A Nanobody Against a CopC Domain-Containing Protein

The target, a CopC domain-containing protein from Pseudomonadota, poses a mixed chemical problem. An aromatic side chain and small nonpolar residues offer grease to bury, but an arginine, two lysines and an aspartate crowd around them. A binder has to cover the nonpolar part while giving the polar and charged groups suitable partners. Here the binder is a nanobody, which reaches the target mainly through its three variable loops, CDR1, CDR2 and CDR3. Structures and binding outcomes alike are computed here; nothing has been measured.

Target sequence: MTIIARTIVAAAAIGLGLSSTAFAHAHLKTTVPAAESTVSTSPAELDLGFSEGLDVAFSRAALKGADGKLVETGKAALKAGDGRTLVVPLMAPLQPGYYTVDWQALSTDGHKTTGSYGFTFKP

Starting nanobody sequence: QVQLVESGGGLVQPGGSLRLSCAASRSLPKDDIMGWYRQAPGKERESVASHMYGFADWYADSVKGRFTISRDNAKNTVYLQMNSLKPEDTAVYYCTTLESDESGLSWGQGTQVTVSS

In silico complex, binder last:
Amino acid sequence: MTIIARTIVAAAAIGLGLSSTAFAHAHLKTTVPAAESTVSTSPAELDLGFSEGLDVAFSRAALKGADGKLVETGKAALKAGDGRTLVVPLMAPLQPGYYTVDWQALSTDGHKTTGSYGFTFKP
Amino acid sequence: QVQLVESGGGLVQPGGSLRLSCAASRSLPKDDIMGWYRQAPGKERESVASHMYGFADWYADSVKGRFTISRDNAKNTVYLQMNSLKPEDTAVYYCTTLESDESGLSWGQGTQVTVSS
């Protein structure tokens, strides 16, 4: 029996055979600033939109300048009304340059994903 | 699997303080996240505080300004200092860690904190 056929007949078959719920992993879907873009205004925050709800206590995004050093950021939070978007406030305007965002997300069902993207600030 | 052992729970009056400790069975890299969850009777488990080196510590709004998480890497121990305790802080407190090379959380067995007159 394939996972695709996992008993779309959930009401009928089965009184039903065990349907294994797929564990969801949070995948990065959107970013502000957009990944691999150039922005002309220093962002006030980083927004990372994921495919799944996040546990904010174990989800992070680190901002690094071109020299690889961390830029100070504020407390990570979930966007109000949207438990899938990690918001990381910036504490000061950025200097012009290239930035890397290294992130770690823990989905609410307990699975970790990680990734990285960049953007450029050029006023 | 890392083993986590909590200690420091107990009975305390409102306004009191407790310090929870969580000893890990092995050294954990600095970029592992360590944290605390709690579960009150009849309620869902909730995150309380977390620490990752190089990042601001995270706190639930209900404990901000009263609780402080800290980590002593030499002792492989994370602490939760709980000040100004309230009856609503009554719960079992679980130490957790998210190791950089693991896909999910590791959990301790929990320590009871009871805040009552």

Residues are numbered sequentially along each chain. In the starting model, the binder's Ile33 (CDR1), Leu98 and Leu105 (CDR3) pack on target Phe58. In CDR2, Ser50 hydrogen-bonds to Arg60 and to the backbone of Ala57, Phe55 packs on Arg60, Ala61 and Ala62, and Trp58 packs on Val56, Ala57 and Lys75. The backbone of CDR3 hydrogen-bonds to Lys112. Each step below is compared with the running best, which at first is this starting design.

The first step combines Ile33 to Met, Trp58 to Leu and Leu98 to Ala. Together they are predicted to weaken binding, and the starting design stays. All three old side chains pack on the target, but the model cannot place the variant reliably, so its new contacts are unknown. Loss of nonpolar and aromatic surface, notably at Leu98 and Trp58, may contribute.

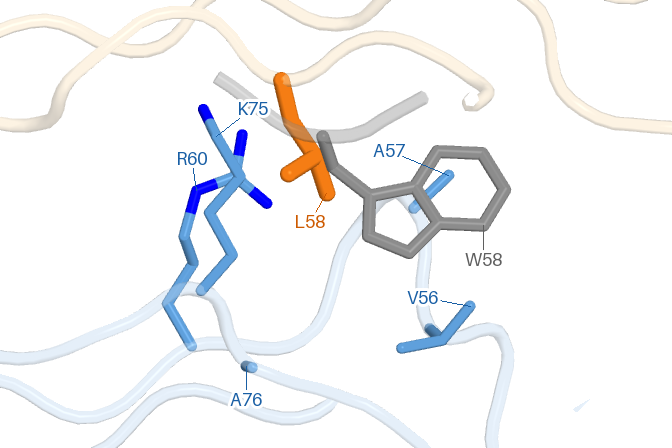
Trp58 to Leu in the binder, near target Val56, Ala57 and Lys75, with the old side chain gray, the new one orange and target residues blue. Throughout, dashed lines are the polar contacts of just the one model drawn; a bond that most other predictions lack is treated as absent in the text.

The next step is a single substitution in CDR2, Ala56 to His. It is predicted to be helpful and becomes the running best. Ala56 only grazes Arg60 and Thr73 of the target; His56 hydrogen-bonds to the backbone of Thr73 and packs on Gly74 and Lys75. Elsewhere the binder gives up contacts with Lys75, including the salt bridge from Asp61. A side chain both polar and aromatic probably repays that loss.

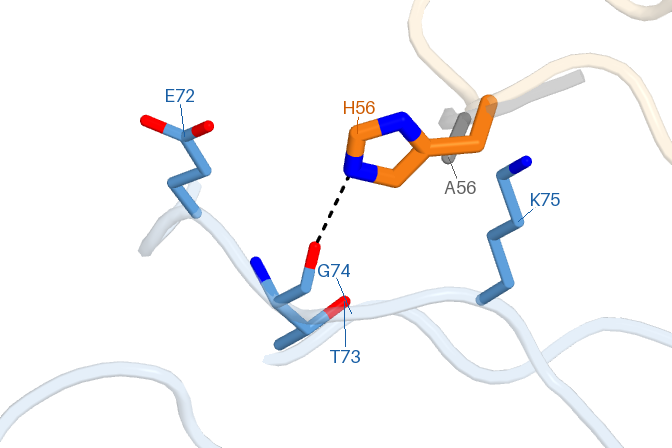
Ala56 to His in the binder, beside target Thr73, Gly74 and Lys75.

A further step joins His56 to Pro, Trp58 to Tyr and Ser103 to Thr. The predicted effect is strongly negative, so His56, Trp58 and Ser103 remain. Pro56 makes only marginal contact, Tyr58 still packs on target Val56 and Ala57, and Thr103 loses the backbone pairing with Lys112. Proline's side chain cannot hydrogen-bond, which may account for part of the damage.

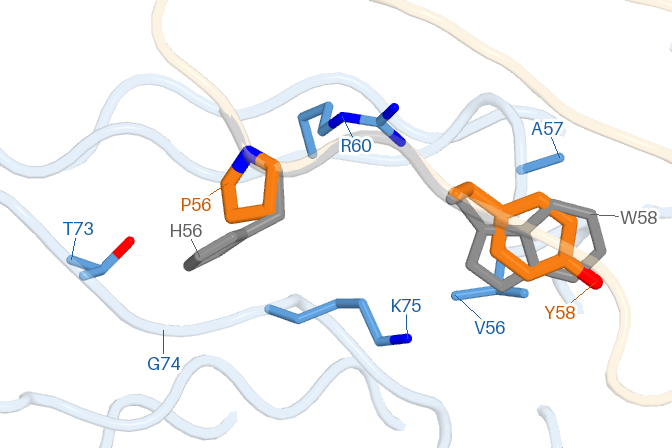
His56 to Pro and Trp58 to Tyr, with the old binder laid onto the new pose, near target Val56, Ala57, Thr73 and Lys75.

Gly35 to Asn in CDR1, Ser50 to Gly in CDR2 and Thr96 to Pro in CDR3 are tried together. Predicted affinity decreases greatly, and the running best is unchanged. Gly35 and Thr96 sit at the margin of target Phe58, while Ser50 holds Ala57 and Arg60. No trustworthy placement emerges for the variant. Glycine has no side chain with which to replace serine's hydrogen bonds, a likely part of the problem.

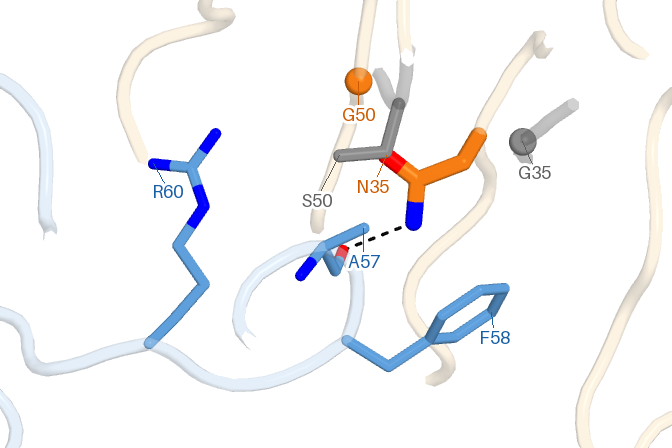
Gly35 to Asn and Ser50 to Gly in the binder, near target Ala57, Phe58 and Arg60.

Another CDR2 step makes Ser50 to Thr, Met52 to Ser and His56 to Gln. The combination is predicted to be harmful, and none of it is kept. Thr50 preserves the serine's contacts and adds packing on target Phe58, and Ser52 gains a hydrogen bond to Arg60. Gln56, however, loses the histidine's hydrogen bond to Thr73 and its packing on Gly74 and Lys75. The lost aromatic ring may outweigh the gains.

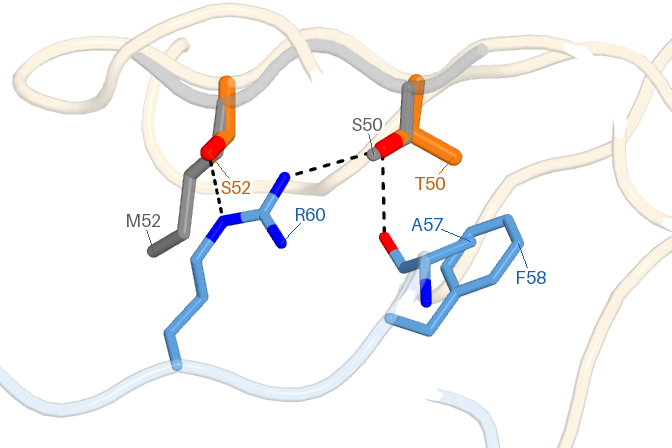
Ser50 to Thr and Met52 to Ser in the binder, near target Ala57, Phe58 and Arg60.

Gly104 to Thr, in CDR3, is tested alone. It is predicted to be harmless, with binding about the same, and Gly104 stays for now. The glycine lies at the edge of target Gly110, whereas Thr104 packs on His111. The small side chain apparently adds too little contact to matter.

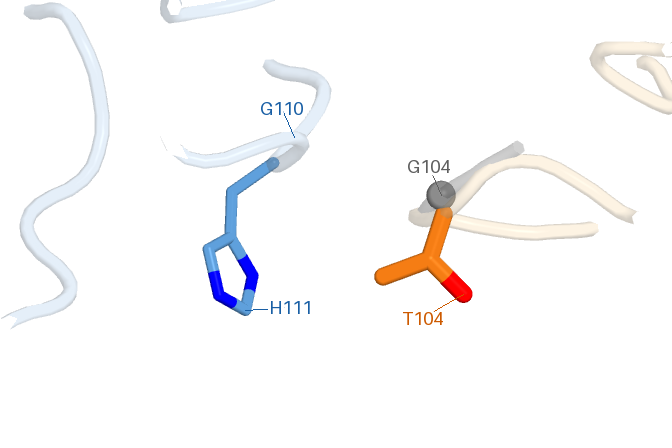
Gly104 to Thr in the binder, beside target Gly110 and His111.

Met34 to Phe in CDR1, Trp58 to Tyr in CDR2 and Ser103 to Gln in CDR3 form the following step. As a set they are predicted to be tolerated, with no clear change, and are not carried forward. Phe34 stays peripheral to target Phe58, Tyr58 keeps its packing on Val56 and Ala57, and Gln103 keeps the backbone pairing with Lys112. Tyrosine, also aromatic, seems able to stand in for tryptophan here.

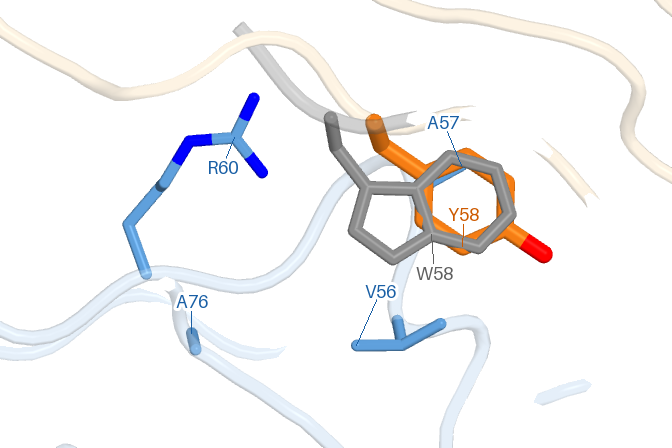
Trp58 to Tyr in the binder, near target Val56, Ala57 and Arg60.

A single CDR2 substitution comes next, Asp57 to Asn. Predicted affinity hardly moves, and the aspartate is retained. Both residues lie only at the fringe of target Lys75, so removing the negative charge probably costs little at this distance.

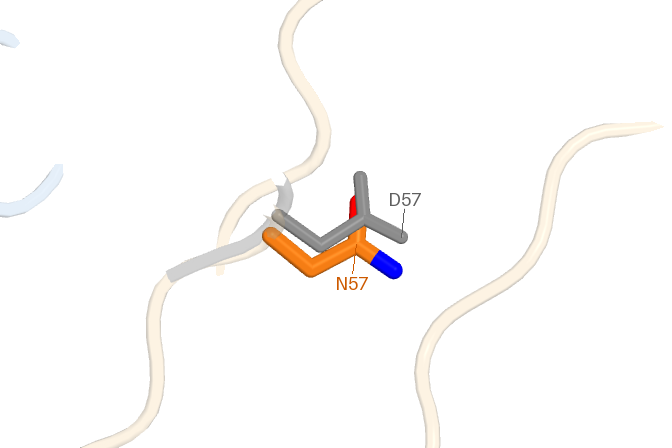
Asp57 to Asn in the binder, with no target residue close enough to be drawn.

Met34 to Phe is combined with two CDR3 substitutions, Ser100 to Tyr and Asp101 to Asn. The predicted effect is neutral, and the running best stands. Residue 100 hydrogen-bonds to target Lys112 through its own backbone, before and after, while positions 34 and 101 remain peripheral. With these contacts unchanged, a similar result is unsurprising.

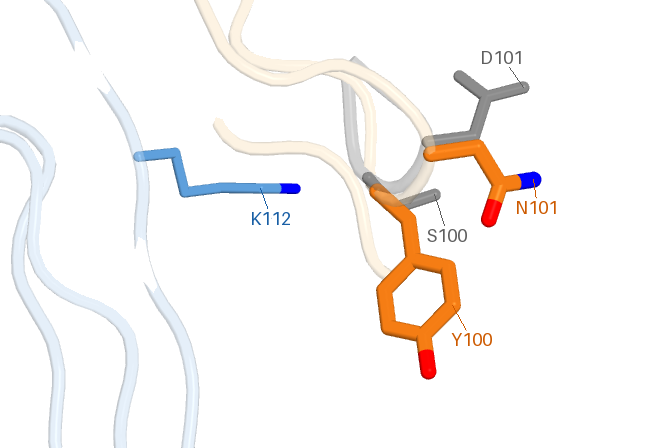
Ser100 to Tyr and Asp101 to Asn in the binder, beside target Lys112.

Gly35 to Tyr is made alone in CDR1. It is predicted to be severely damaging, and Gly35 is kept. The glycine just brushes target Phe58; with tyrosine there, the model finds no dependable arrangement. The likely reason is size, since a large ring replaces a residue with no side chain.

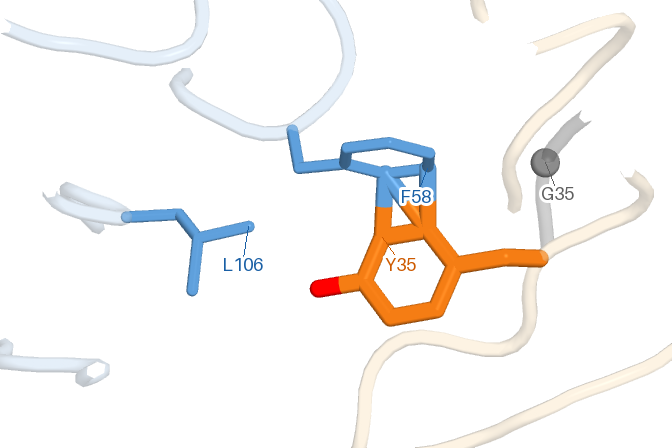
Gly35 to Tyr in the binder, near target Phe58 and Leu106.

The next combination is Asp32 to Thr in CDR1 with Glu99 to Arg and Gly104 to Thr in CDR3. It is predicted to strengthen binding, and all three substitutions join the running best. Position 32 has no steady contact with the target, residue 99 keeps its backbone hydrogen bond to Lys112, and Thr104 stays marginal to Gly110 and His111. Leu98 even loses packing on Leu106. The contacts do not explain the gain. Because Thr104 alone made no clear difference, the other two, or the combination, probably matter more.

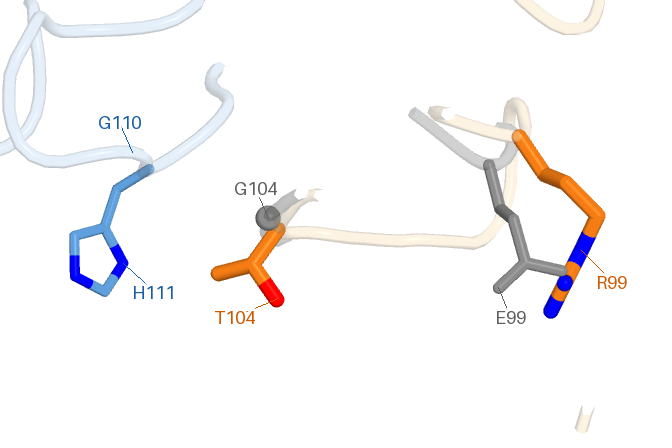
Glu99 to Arg and Gly104 to Thr in the binder, near target Gly110 and His111.

Ile33 to Met, Phe55 to Tyr and Glu102 to Trp are then introduced together. They are predicted to be highly damaging, and the previous residues remain. Met33 still packs on target Phe58, Tyr55 on Arg60 and Ala62, and residue 102 keeps its backbone hydrogen bond to Lys112. His56 loses its packing on Gly74 and Lys75, and the binder's Lys64 comes close to the like-charged Lys75. Those changes fit the direction of the result, but hardly its size.

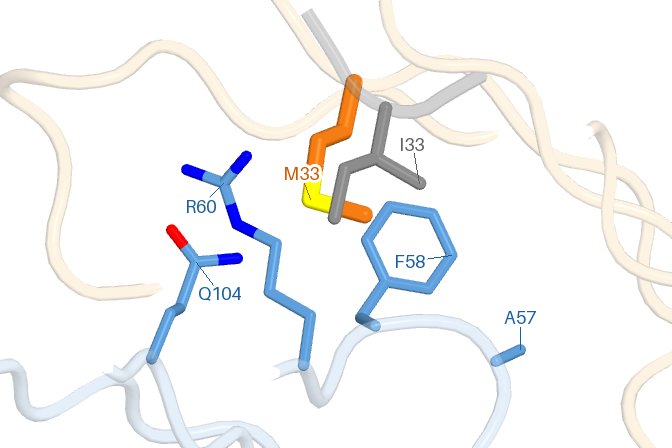
Ile33 to Met in the binder, near target Ala57, Phe58, Arg60 and Gln104.

A step spanning two loops pairs Ile33 to Leu and Gly35 to Ile in CDR1 with Ser100 to Asn in CDR3. The predicted effect is strongly negative, and nothing is carried forward. Ile33 packs on target Phe58, and residue 100 uses its backbone to reach Lys112, but the variant's own contacts cannot be read with confidence. Added bulk at position 35 is a plausible contributor.

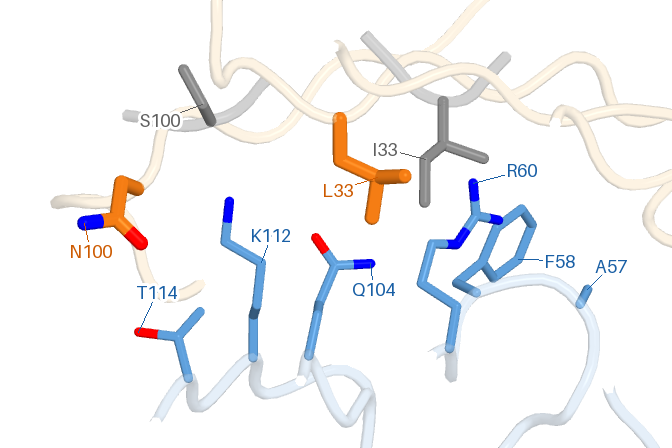
Ile33 to Leu and Ser100 to Asn in the binder, near target Phe58, Arg60 and Lys112.

Gly35 to Asp, Thr96 to Pro and Ser100 to Asp make up another step. Binding is predicted to weaken greatly, leaving the running best as it was. Gly35 and Thr96 lie beside target Phe58, and no reliable pose shows what replaces their slight contacts. A charged side chain next to an aromatic, nonpolar one is a poor match, which may be part of the cause.

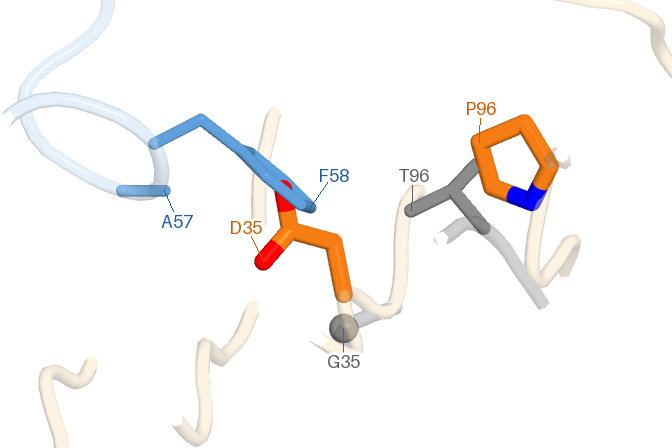
Gly35 to Asp and Thr96 to Pro, with the variant laid onto the earlier design's pose, near target Ala57 and Phe58.

Met52 to Gln in CDR2 is joined by Ser100 to Pro and Ser103 to Val in CDR3. The set is predicted to be advantageous, and all three substitutions enter the running best. Met52 makes only marginal contact with target Arg60, whereas Gln52 hydrogen-bonds to it. Pro100 and Val103 keep the backbone hydrogen bonds to Lys112. The new polar contact may help, though the three effects cannot be separated.

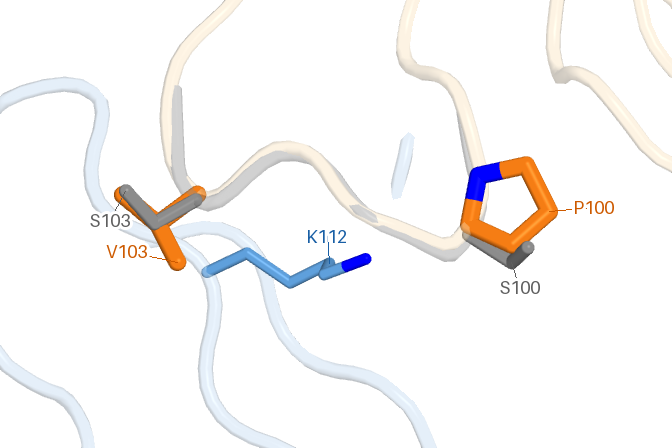
Ser103 to Val and Ser100 to Pro in the binder, beside target Lys112.

Phe55 to His in CDR2 is combined with Thr96 to Gln and Glu102 to Lys in CDR3. Together they are predicted to be very harmful, and the running best keeps Phe55, Thr96 and Glu102. His55 still packs on target Arg60 but loses Ala62, and Arg99 loses its backbone hydrogen bond to Lys112. Ser47 gains a hydrogen bond to target Asp55. Histidine's greater polarity may suit the alanine surface less well than phenylalanine does.

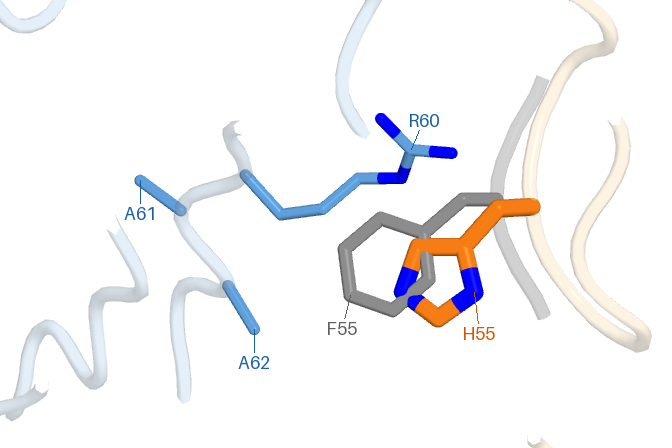
Phe55 to His in the binder, near target Arg60, Ala61 and Ala62.

The overall best design therefore carries Asp32 to Thr, Met52 to Gln, Ala56 to His, Glu99 to Arg, Ser100 to Pro, Ser103 to Val and Gly104 to Thr. Its predicted improvement over the start is large, and its modelled interface is confident.

Final nanobody sequence: QVQLVESGGGLVQPGGSLRLSCAASRSLPKDTIMGWYRQAPGKERESVASHQYGFHDWYADSVKGRFTISRDNAKNTVYLQMNSLKPEDTAVYYCTTLRPDEVTLSWGQGTQVTVSS

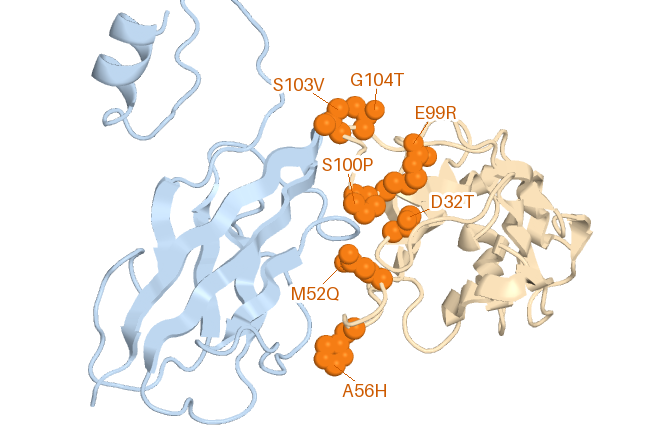
The whole final complex, with the target pale blue, the binder pale orange and the side chains that differ from the start as orange spheres.

For this target, the predictions favor a nonpolar core around Phe58, supplied by the binder's Ile33, Leu98 and Leu105. Replacements at 33 and 98 appear only in weakened combinations, so their separate costs are unknown, and Leu105 is untested. Phe55 looks worth keeping against Arg60 and Ala62, with the same caution. Position 58 favors an aromatic residue: tyrosine appears in both a neutral and a damaging set, so it is not clearly at fault.

Around this core, the predictions favor polar side chains that meet the target's exposed groups. Histidine at 56 has the clearest support, since it helps alone, while proline and glutamine there appear only in harmful sets. Ser50 is best retained for Ala57 and Arg60. Gln52 can also reach Arg60, but Ser52 does so within a weakened set, so that hydrogen bond alone is no guarantee.

Along CDR3, preserving the backbone hydrogen bonds to Lys112 seems more important than any one side chain at 100 or 103, although keeping them does not ensure a good result. Arg99 belongs to a favorable set for reasons the contacts leave open. The clearest thing to avoid is bulk at position 35: tyrosine alone is predicted to be severely damaging, and every other replacement of Gly35 sits in a strongly weakened set. Changes at Thr96 and Glu102 also occur only in such sets, so leaving both alone is the cautious choice.